Researcher: The target is a protein phosphatase from Eubacteriales.

Target sequence: MKIAAITDIGSCRQENQDNYCAQQLAGGTAWGIVCDGMGGVNGGRIAARIATDTMQQYFARHMKALQPGMEKTFIMRGFDITNRAVYEKSTSDPEMQGMGTTGVCAYASRGMAHVVHAGDSRAYLFHAGGLRQITRDHSMVQQLVDSGQITREQAAVHPQKNLITRALGVSANIVPEYNRCEIEEGDILLLCTDGLTNMVADDDIAQVLREVPFFDATSILVDRALQAGGQDNITVLLMGVEATEVNNG

Starting minibinder: SEADAEKEMKKQVKEVIKKILSGKDIEKSLEELKKILEEFAEKIGLKFSPDQIQQLMKLAVFQQGKNVSSLIKLIKNGKFKKGPFNPKVR

Modeller: All structures and binding changes here are a model's predictions, not measurements.

Researcher: The first round mutates the binder's glutamate 27 to serine, aspartate 51 to glutamate and proline 87 to threonine. Glu27, in helix 2, rests against target Leu144 and hydrogen-bonds to His158. Asp51 has no stable contact, and Pro87 grazes target Ile9 and Cys12.

Modeller: Predicted affinity is essentially unchanged, so the starting sequence remains the working design. The pose shifts, Ser27 only brushes target Leu144 and Gln149, and the other two make no lasting contact. The hydrogen bond to His158 seems dispensable.

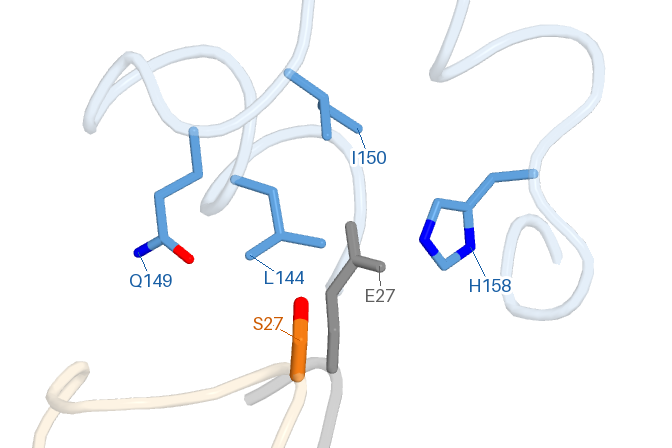
Glutamate 27 to serine near target Leu144, Gln149 and His158, with the old side chain gray, the new one orange and target residues blue. The close-ups each come from a single predicted structure, whose polar contacts are dashed; a bond that most other predictions lack is treated as absent in the text.

Researcher: What about phenylalanine 62 to valine with leucine 74 to methionine? Phe62, in helix 3, lies on a target patch including Met38, Ile164, Ala167 and Val170. Leu74, in helix 4, skims target Gly40.

Modeller: Predicted binding is stronger, and this becomes the working design. Val62 meets target Met38, Ile164, Arg166 and Val170, while Met74 stays peripheral. The binder shifts, bringing its Val61 onto target Met140. A smaller hydrophobic residue may seat the helix better, though neither mutation is tested alone.

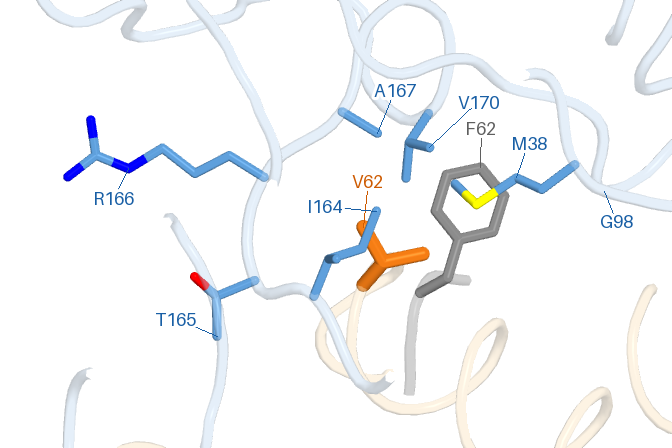
Phenylalanine 62 to valine among target Met38, Ile164, Arg166 and Val170.

Researcher: Next come methionine 57 to histidine and asparagine 67 to phenylalanine. Met57, in helix 3, touches target Gln160 and Leu163, while the loop residue Asn67 has no regular partner.

Modeller: Predicted affinity rises, and both are kept. His57 retains target Leu163, and Phe67 lies against target Gln97 and Gly98. Glycine leaves the backbone accessible to a flat ring, which may contribute.

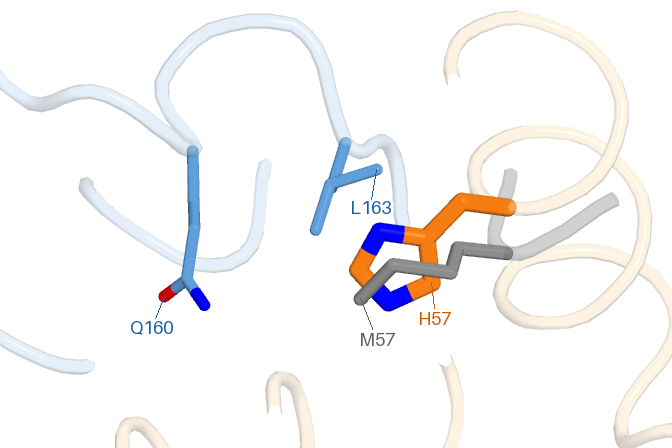
Methionine 57 to histidine beside target Gln160 and Leu163.

Researcher: And glutamate 27 to leucine, phenylalanine 48 to leucine and histidine 57 to methionine? Glu27 contacts target Leu144 and His158, and His57 target Leu163. Phe48, in a loop, has no stable contact.

Modeller: This variant is more likely to bind, by the model, and becomes the working design. In a shifted pose, Leu27 sits on target Leu144, Met57 regains target Gln160, and Leu48 stays unengaged. Pairing two leucines plausibly buries nonpolar surface, but the credit cannot be divided.

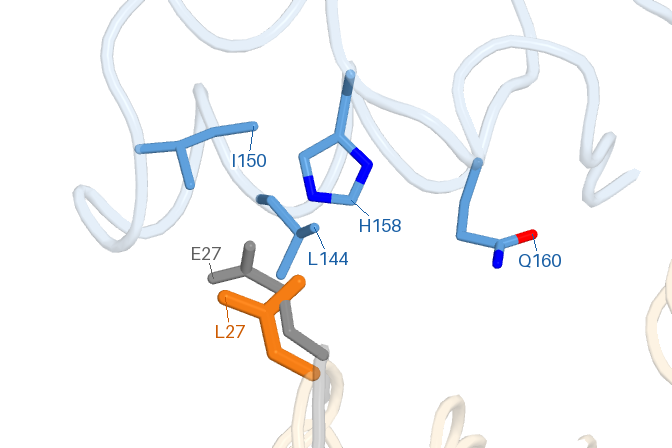
Glutamate 27 to leucine near target Leu144 and His158.

Researcher: How do methionine 57 to aspartate and lysine 58 to arginine fare? These helix 3 neighbours touch target Gln160 and Leu163, and Met38 and Ile164, respectively.

Modeller: Predicted affinity falls sharply, and both are dropped. The model cannot place the binder reliably, so the new contacts are unknown. A carboxylate beside target Leu163 could be costly, as could arginine's broader tip.

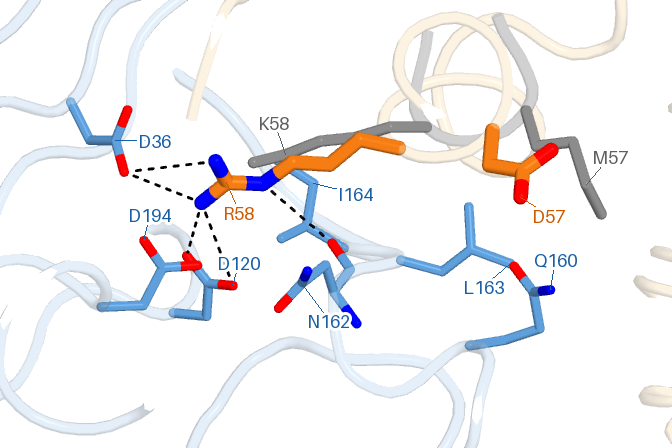
Methionine 57 to aspartate and lysine 58 to arginine, with target Gln160, Leu163 and Ile164.

Researcher: Take valine 62 to glutamate with lysine 82 to aspartate. Val62 sits against target Ile164, Arg166, Ala167 and Val170. Lys82, in the binder's tail loop, pairs its backbone with target Gln14.

Modeller: The pair is predicted to weaken binding greatly, so the working design stands. Glu62 touches target Met38 and Ile164 but leaves the rest of the patch, while Asp82 touches Gln14 without the backbone bond. Placing a charge on that largely nonpolar patch is a likely penalty.

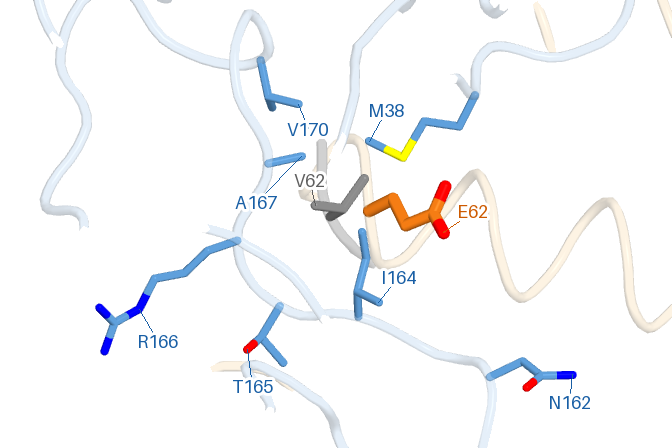
Valine 62 to glutamate among target Met38, Ile164 and Val170.

Researcher: What of glycine 23 to arginine, isoleucine 26 to aspartate and lysine 82 to leucine? The loop backbone at Gly23 bonds to target Gln149, Ile26 in helix 2 covers target Met140 and Leu144, and Lys82 pairs with target Gln14.

Modeller: Predicted binding is far weaker, and none is kept. No dependable pose emerges. Aspartate probably suits the greasy Met140 and Leu144 surface poorly, though the other mutations may also matter.

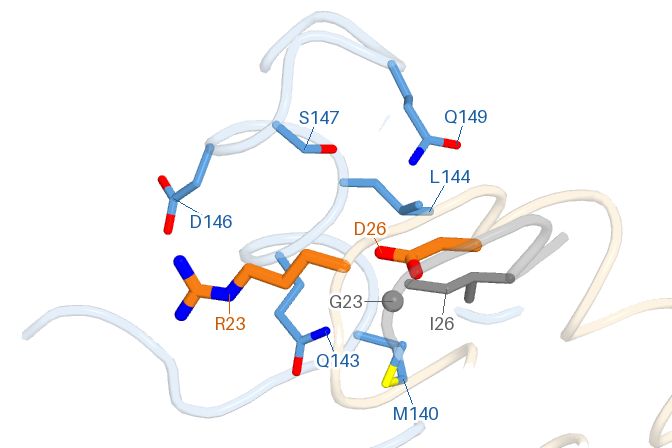
Isoleucine 26 to aspartate and glycine 23 to arginine, with target Met140, Leu144 and Gln149.

Researcher: Then valine 61 to isoleucine and lysine 81 to histidine? Val61, in helix 3, now only grazes target Met140, Leu163 and Ile164. Lys81, in the tail, forms a salt bridge with target Asp232 and a hydrogen bond with Asn233, close to Arg13.

Modeller: They are predicted to strengthen binding, and both join the working design. Ile61 settles on target Met140 and Leu163. His81 hydrogen-bonds to the backbone of target Glu15 and, through its own backbone, to Arg13. Fuller packing and less repulsion from Arg13 may together outweigh the lost salt bridge.

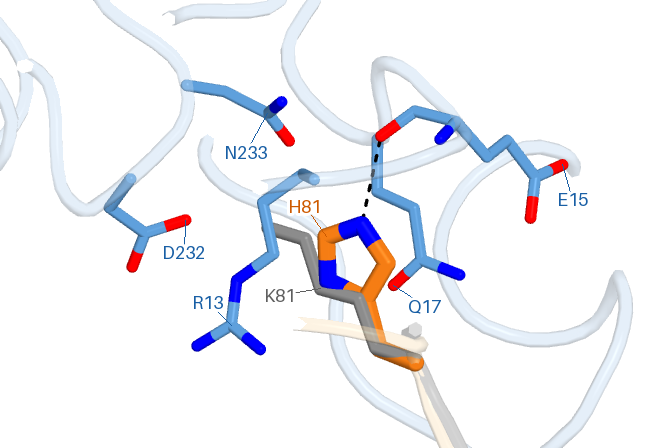
Lysine 81 to histidine among target Arg13, Glu15, Gln17 and Asp232.

Researcher: This round has isoleucine 61 to valine and lysine 79 to tryptophan. Ile61 rests on target Met140 and Leu163, and Lys79, in the tail, pairs backbones with target Val41.

Modeller: The result is much less likely to bind, by the model, and is set aside. Val61 makes only glancing contacts, and Trp79 leaves Val41 for target Gly39, Gly40 and Gln97. Earlier working designs carry Val61, so I suspect the bulky ring adds to the loss by redirecting the tail.

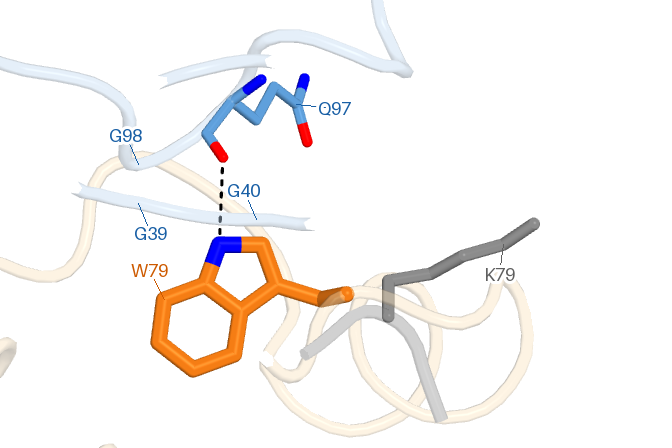
Lysine 79 to tryptophan near target Gly39, Gly40 and Gln97, with the old binder overlaid on the new pose.

Researcher: What happens with glutamine 55 to arginine and leucine 59 to glutamate, both in helix 3? Gln55 brushes target Arg13, and Leu59 lies on target Met38 and Gly39.

Modeller: Predicted affinity falls steeply, so neither stays. Arg55 finds no partner, and Glu59 bonds to the backbone of target Gly39 and Gly40 but leaves Met38. The pose moves, and the tail loses its bonds to target Val41 and Arg13. The new polar contacts apparently cannot repay those losses.

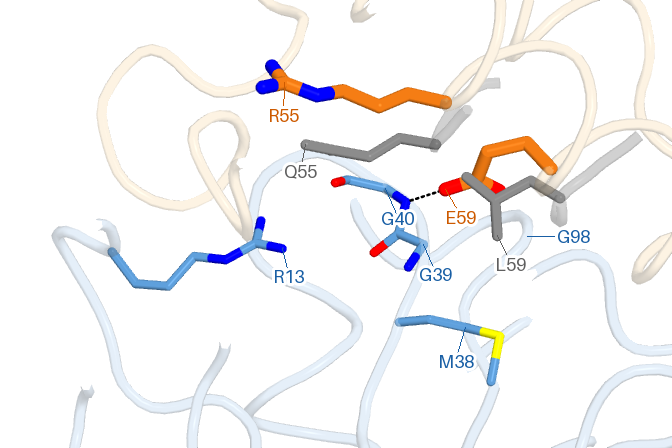
Leucine 59 to glutamate and glutamine 55 to arginine, with target Arg13, Met38 and Gly39.

Researcher: Consider methionine 74 to tyrosine, proline 84 to tyrosine and asparagine 86 to leucine. Met74 skims target Gly40. In the tail, Pro84 sits on target Cys12, and Asn86 is unengaged.

Modeller: Predicted binding is much weaker, and the working design is unchanged. Tyr74 reaches target Gly39, Gly40 and Gln97, while Tyr84 and Leu86 make only faint contacts. The tail's bonds to target Val41 and Arg13 again disappear, perhaps through crowding or the loss of proline's stiffness.

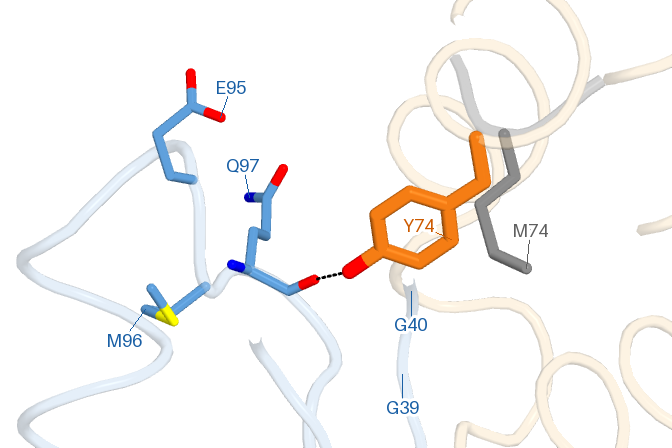
Methionine 74 to tyrosine beside target Gly39, Gly40 and Gln97.

Researcher: And isoleucine 26 to valine, methionine 57 to leucine and glutamine 63 to serine? Ile26 covers target Met140 and Leu144, and Met57 target Leu163. Gln63, ending helix 3, hydrogen-bonds to the backbone of target Gly98.

Modeller: Together they are predicted to weaken binding severely and are discarded. Val26 keeps the same partners, Leu57 loosens, and Ser63 merely grazes target Val170. Serine is probably too short to reach Gly98.

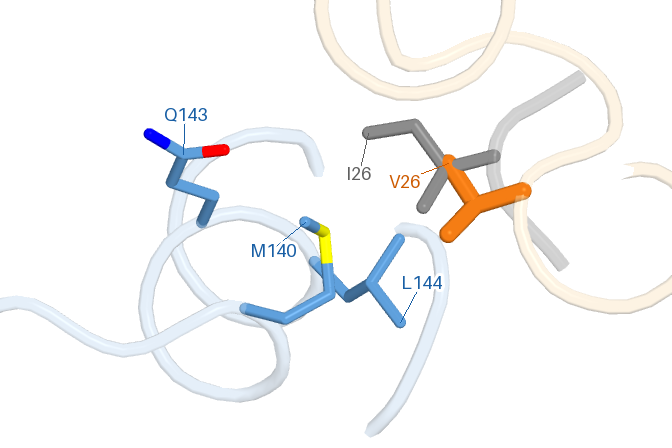
Isoleucine 26 to valine beside target Met140, Gln143 and Leu144.

Researcher: How about methionine 57 to histidine with glycine 83 to tryptophan? Met57 touches target Leu163, and Gly83, in the tail, brushes target Cys12 and Arg13.

Modeller: There is a large fall in predicted affinity, and neither is retained. His57 keeps Leu163 and Trp83 leans on Arg13, but binder Asp51 loses a salt bridge to that arginine. Since His57 appears in an earlier gain, tryptophan is the likelier cause, although the surroundings now differ.

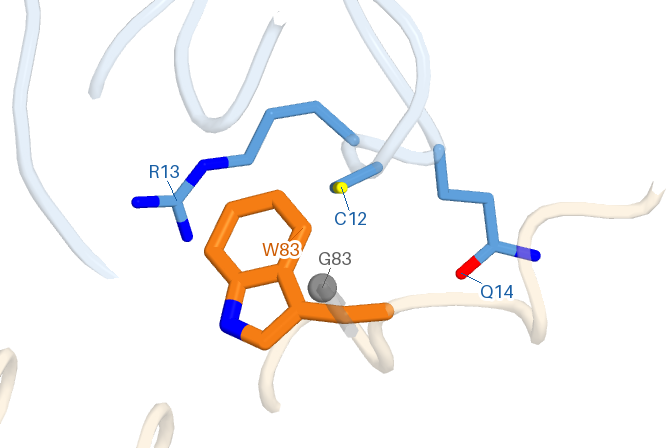
Glycine 83 to tryptophan near target Cys12, Arg13 and Gln14.

Researcher: Next are histidine 81 to asparagine and lysine 82 to glutamate. His81 contacts target Arg13, Glu15 and Gln17, and Lys82 pairs with target Gln14.

Modeller: Predicted binding holds about level, and the working design stays. Asn81 bonds to the backbone of target Gln14 and Glu15, possibly offsetting the looser contact at Glu82. Tolerance of an acid here also points toward Glu62 as the main problem in the round with Asp82.

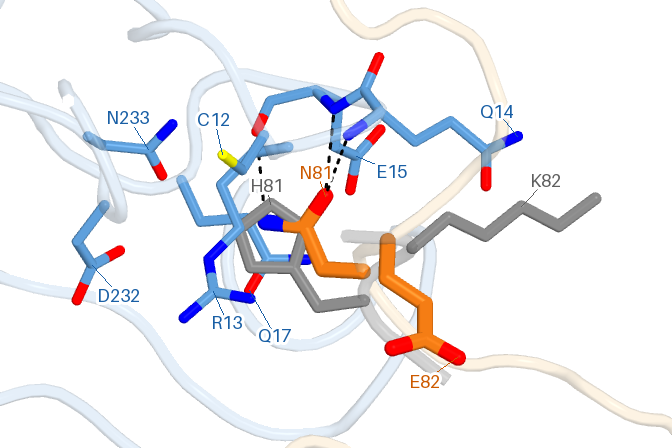
Histidine 81 to asparagine and lysine 82 to glutamate, with target Arg13, Gln14 and Glu15.

Researcher: What follows from glutamine 63 to serine and proline 84 to phenylalanine? Gln63 bonds to target Gly98, and Pro84 rests on target Cys12.

Modeller: By the model, this design is far less likely to bind, and it is dropped. Ser63 again loses Gly98, Phe84 only skims target Cys12 and Arg13, and binder His81 loses its backbone bond to Arg13. Either mutation could be responsible.

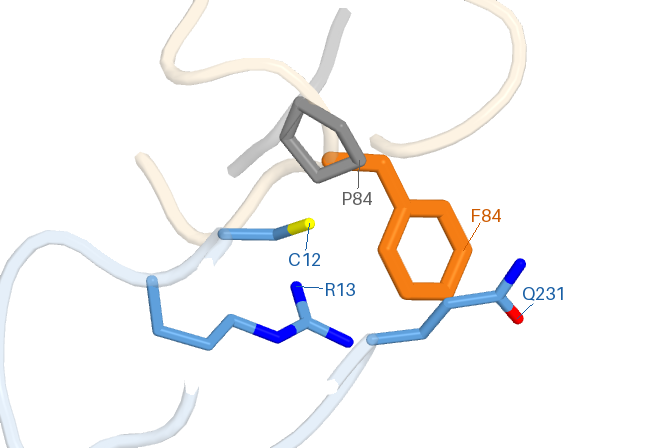
Proline 84 to phenylalanine near target Cys12, Arg13 and Gln231.

Researcher: And glutamine 63 to leucine, phenylalanine 67 to leucine and proline 84 to tyrosine? Gln63 bonds to target Gly98, Phe67 covers target Gln97 and Gly98, and Pro84 meets target Cys12.

Modeller: Predicted binding is far weaker, so none carries forward. Leu63 touches target Gly98 and Val170, but its side chain cannot hydrogen-bond. Leu67 keeps only Gln97, Tyr84 hardly reaches Cys12, and binder His81 loses its bonds to target Arg13 and Glu15. Both the missing glutamine bond and a disturbed tail may contribute.

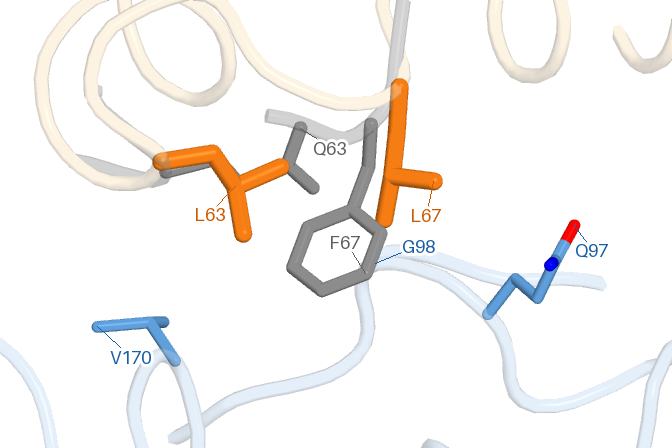
Phenylalanine 67 to leucine and glutamine 63 to leucine, with target Gln97, Gly98 and Val170.

Researcher: Which design is best overall?

Modeller: The working design from round eight, which has a confidently modelled interface and much stronger predicted binding than the start. It carries Leu27, Leu48, Ile61, Val62, Phe67, Met74 and His81.

Its sequence is: SEADAEKEMKKQVKEVIKKILSGKDILKSLEELKKILEEFAEKIGLKLSPDQIQQLMKLAIVQQGKFVSSLIKMIKNGKFHKGPFNPKVR

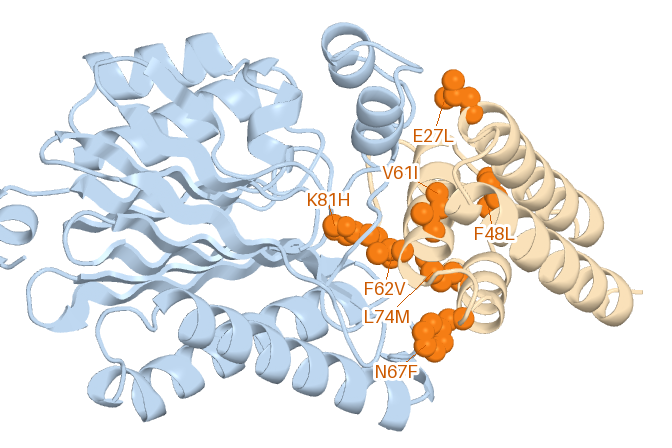
The final complex, with the target pale blue, the binder pale orange and side chains that differ from the start as orange spheres.

Researcher: What does this target want from a binder?

Modeller: Every round combines mutations, so individual preferences are inferences. The predictions favor hydrophobic side chains at binder positions 26, 27, 30, 57 and 61, covering target Met140, Leu144 and Leu163. They also favor leucine at 59 against target Met38, and a compact nonpolar residue at 62 against target Ile164 and Val170.

Around target Gln97 and Gly98, they favor a hydrogen-bonding glutamine at binder position 63 and an aromatic ring at 67. The tail does best with backbone bonds from 79 and 82 to target Val41 and Gln14, and histidine or asparagine at 81 beside target Arg13.

They argue against acids at binder positions 26, 57, 59 and 62, against replacing Gln63, and against large aromatics at 74, 79, 83 and 84. New contacts tend not to help predicted binding when they cost the tail its backbone bonds.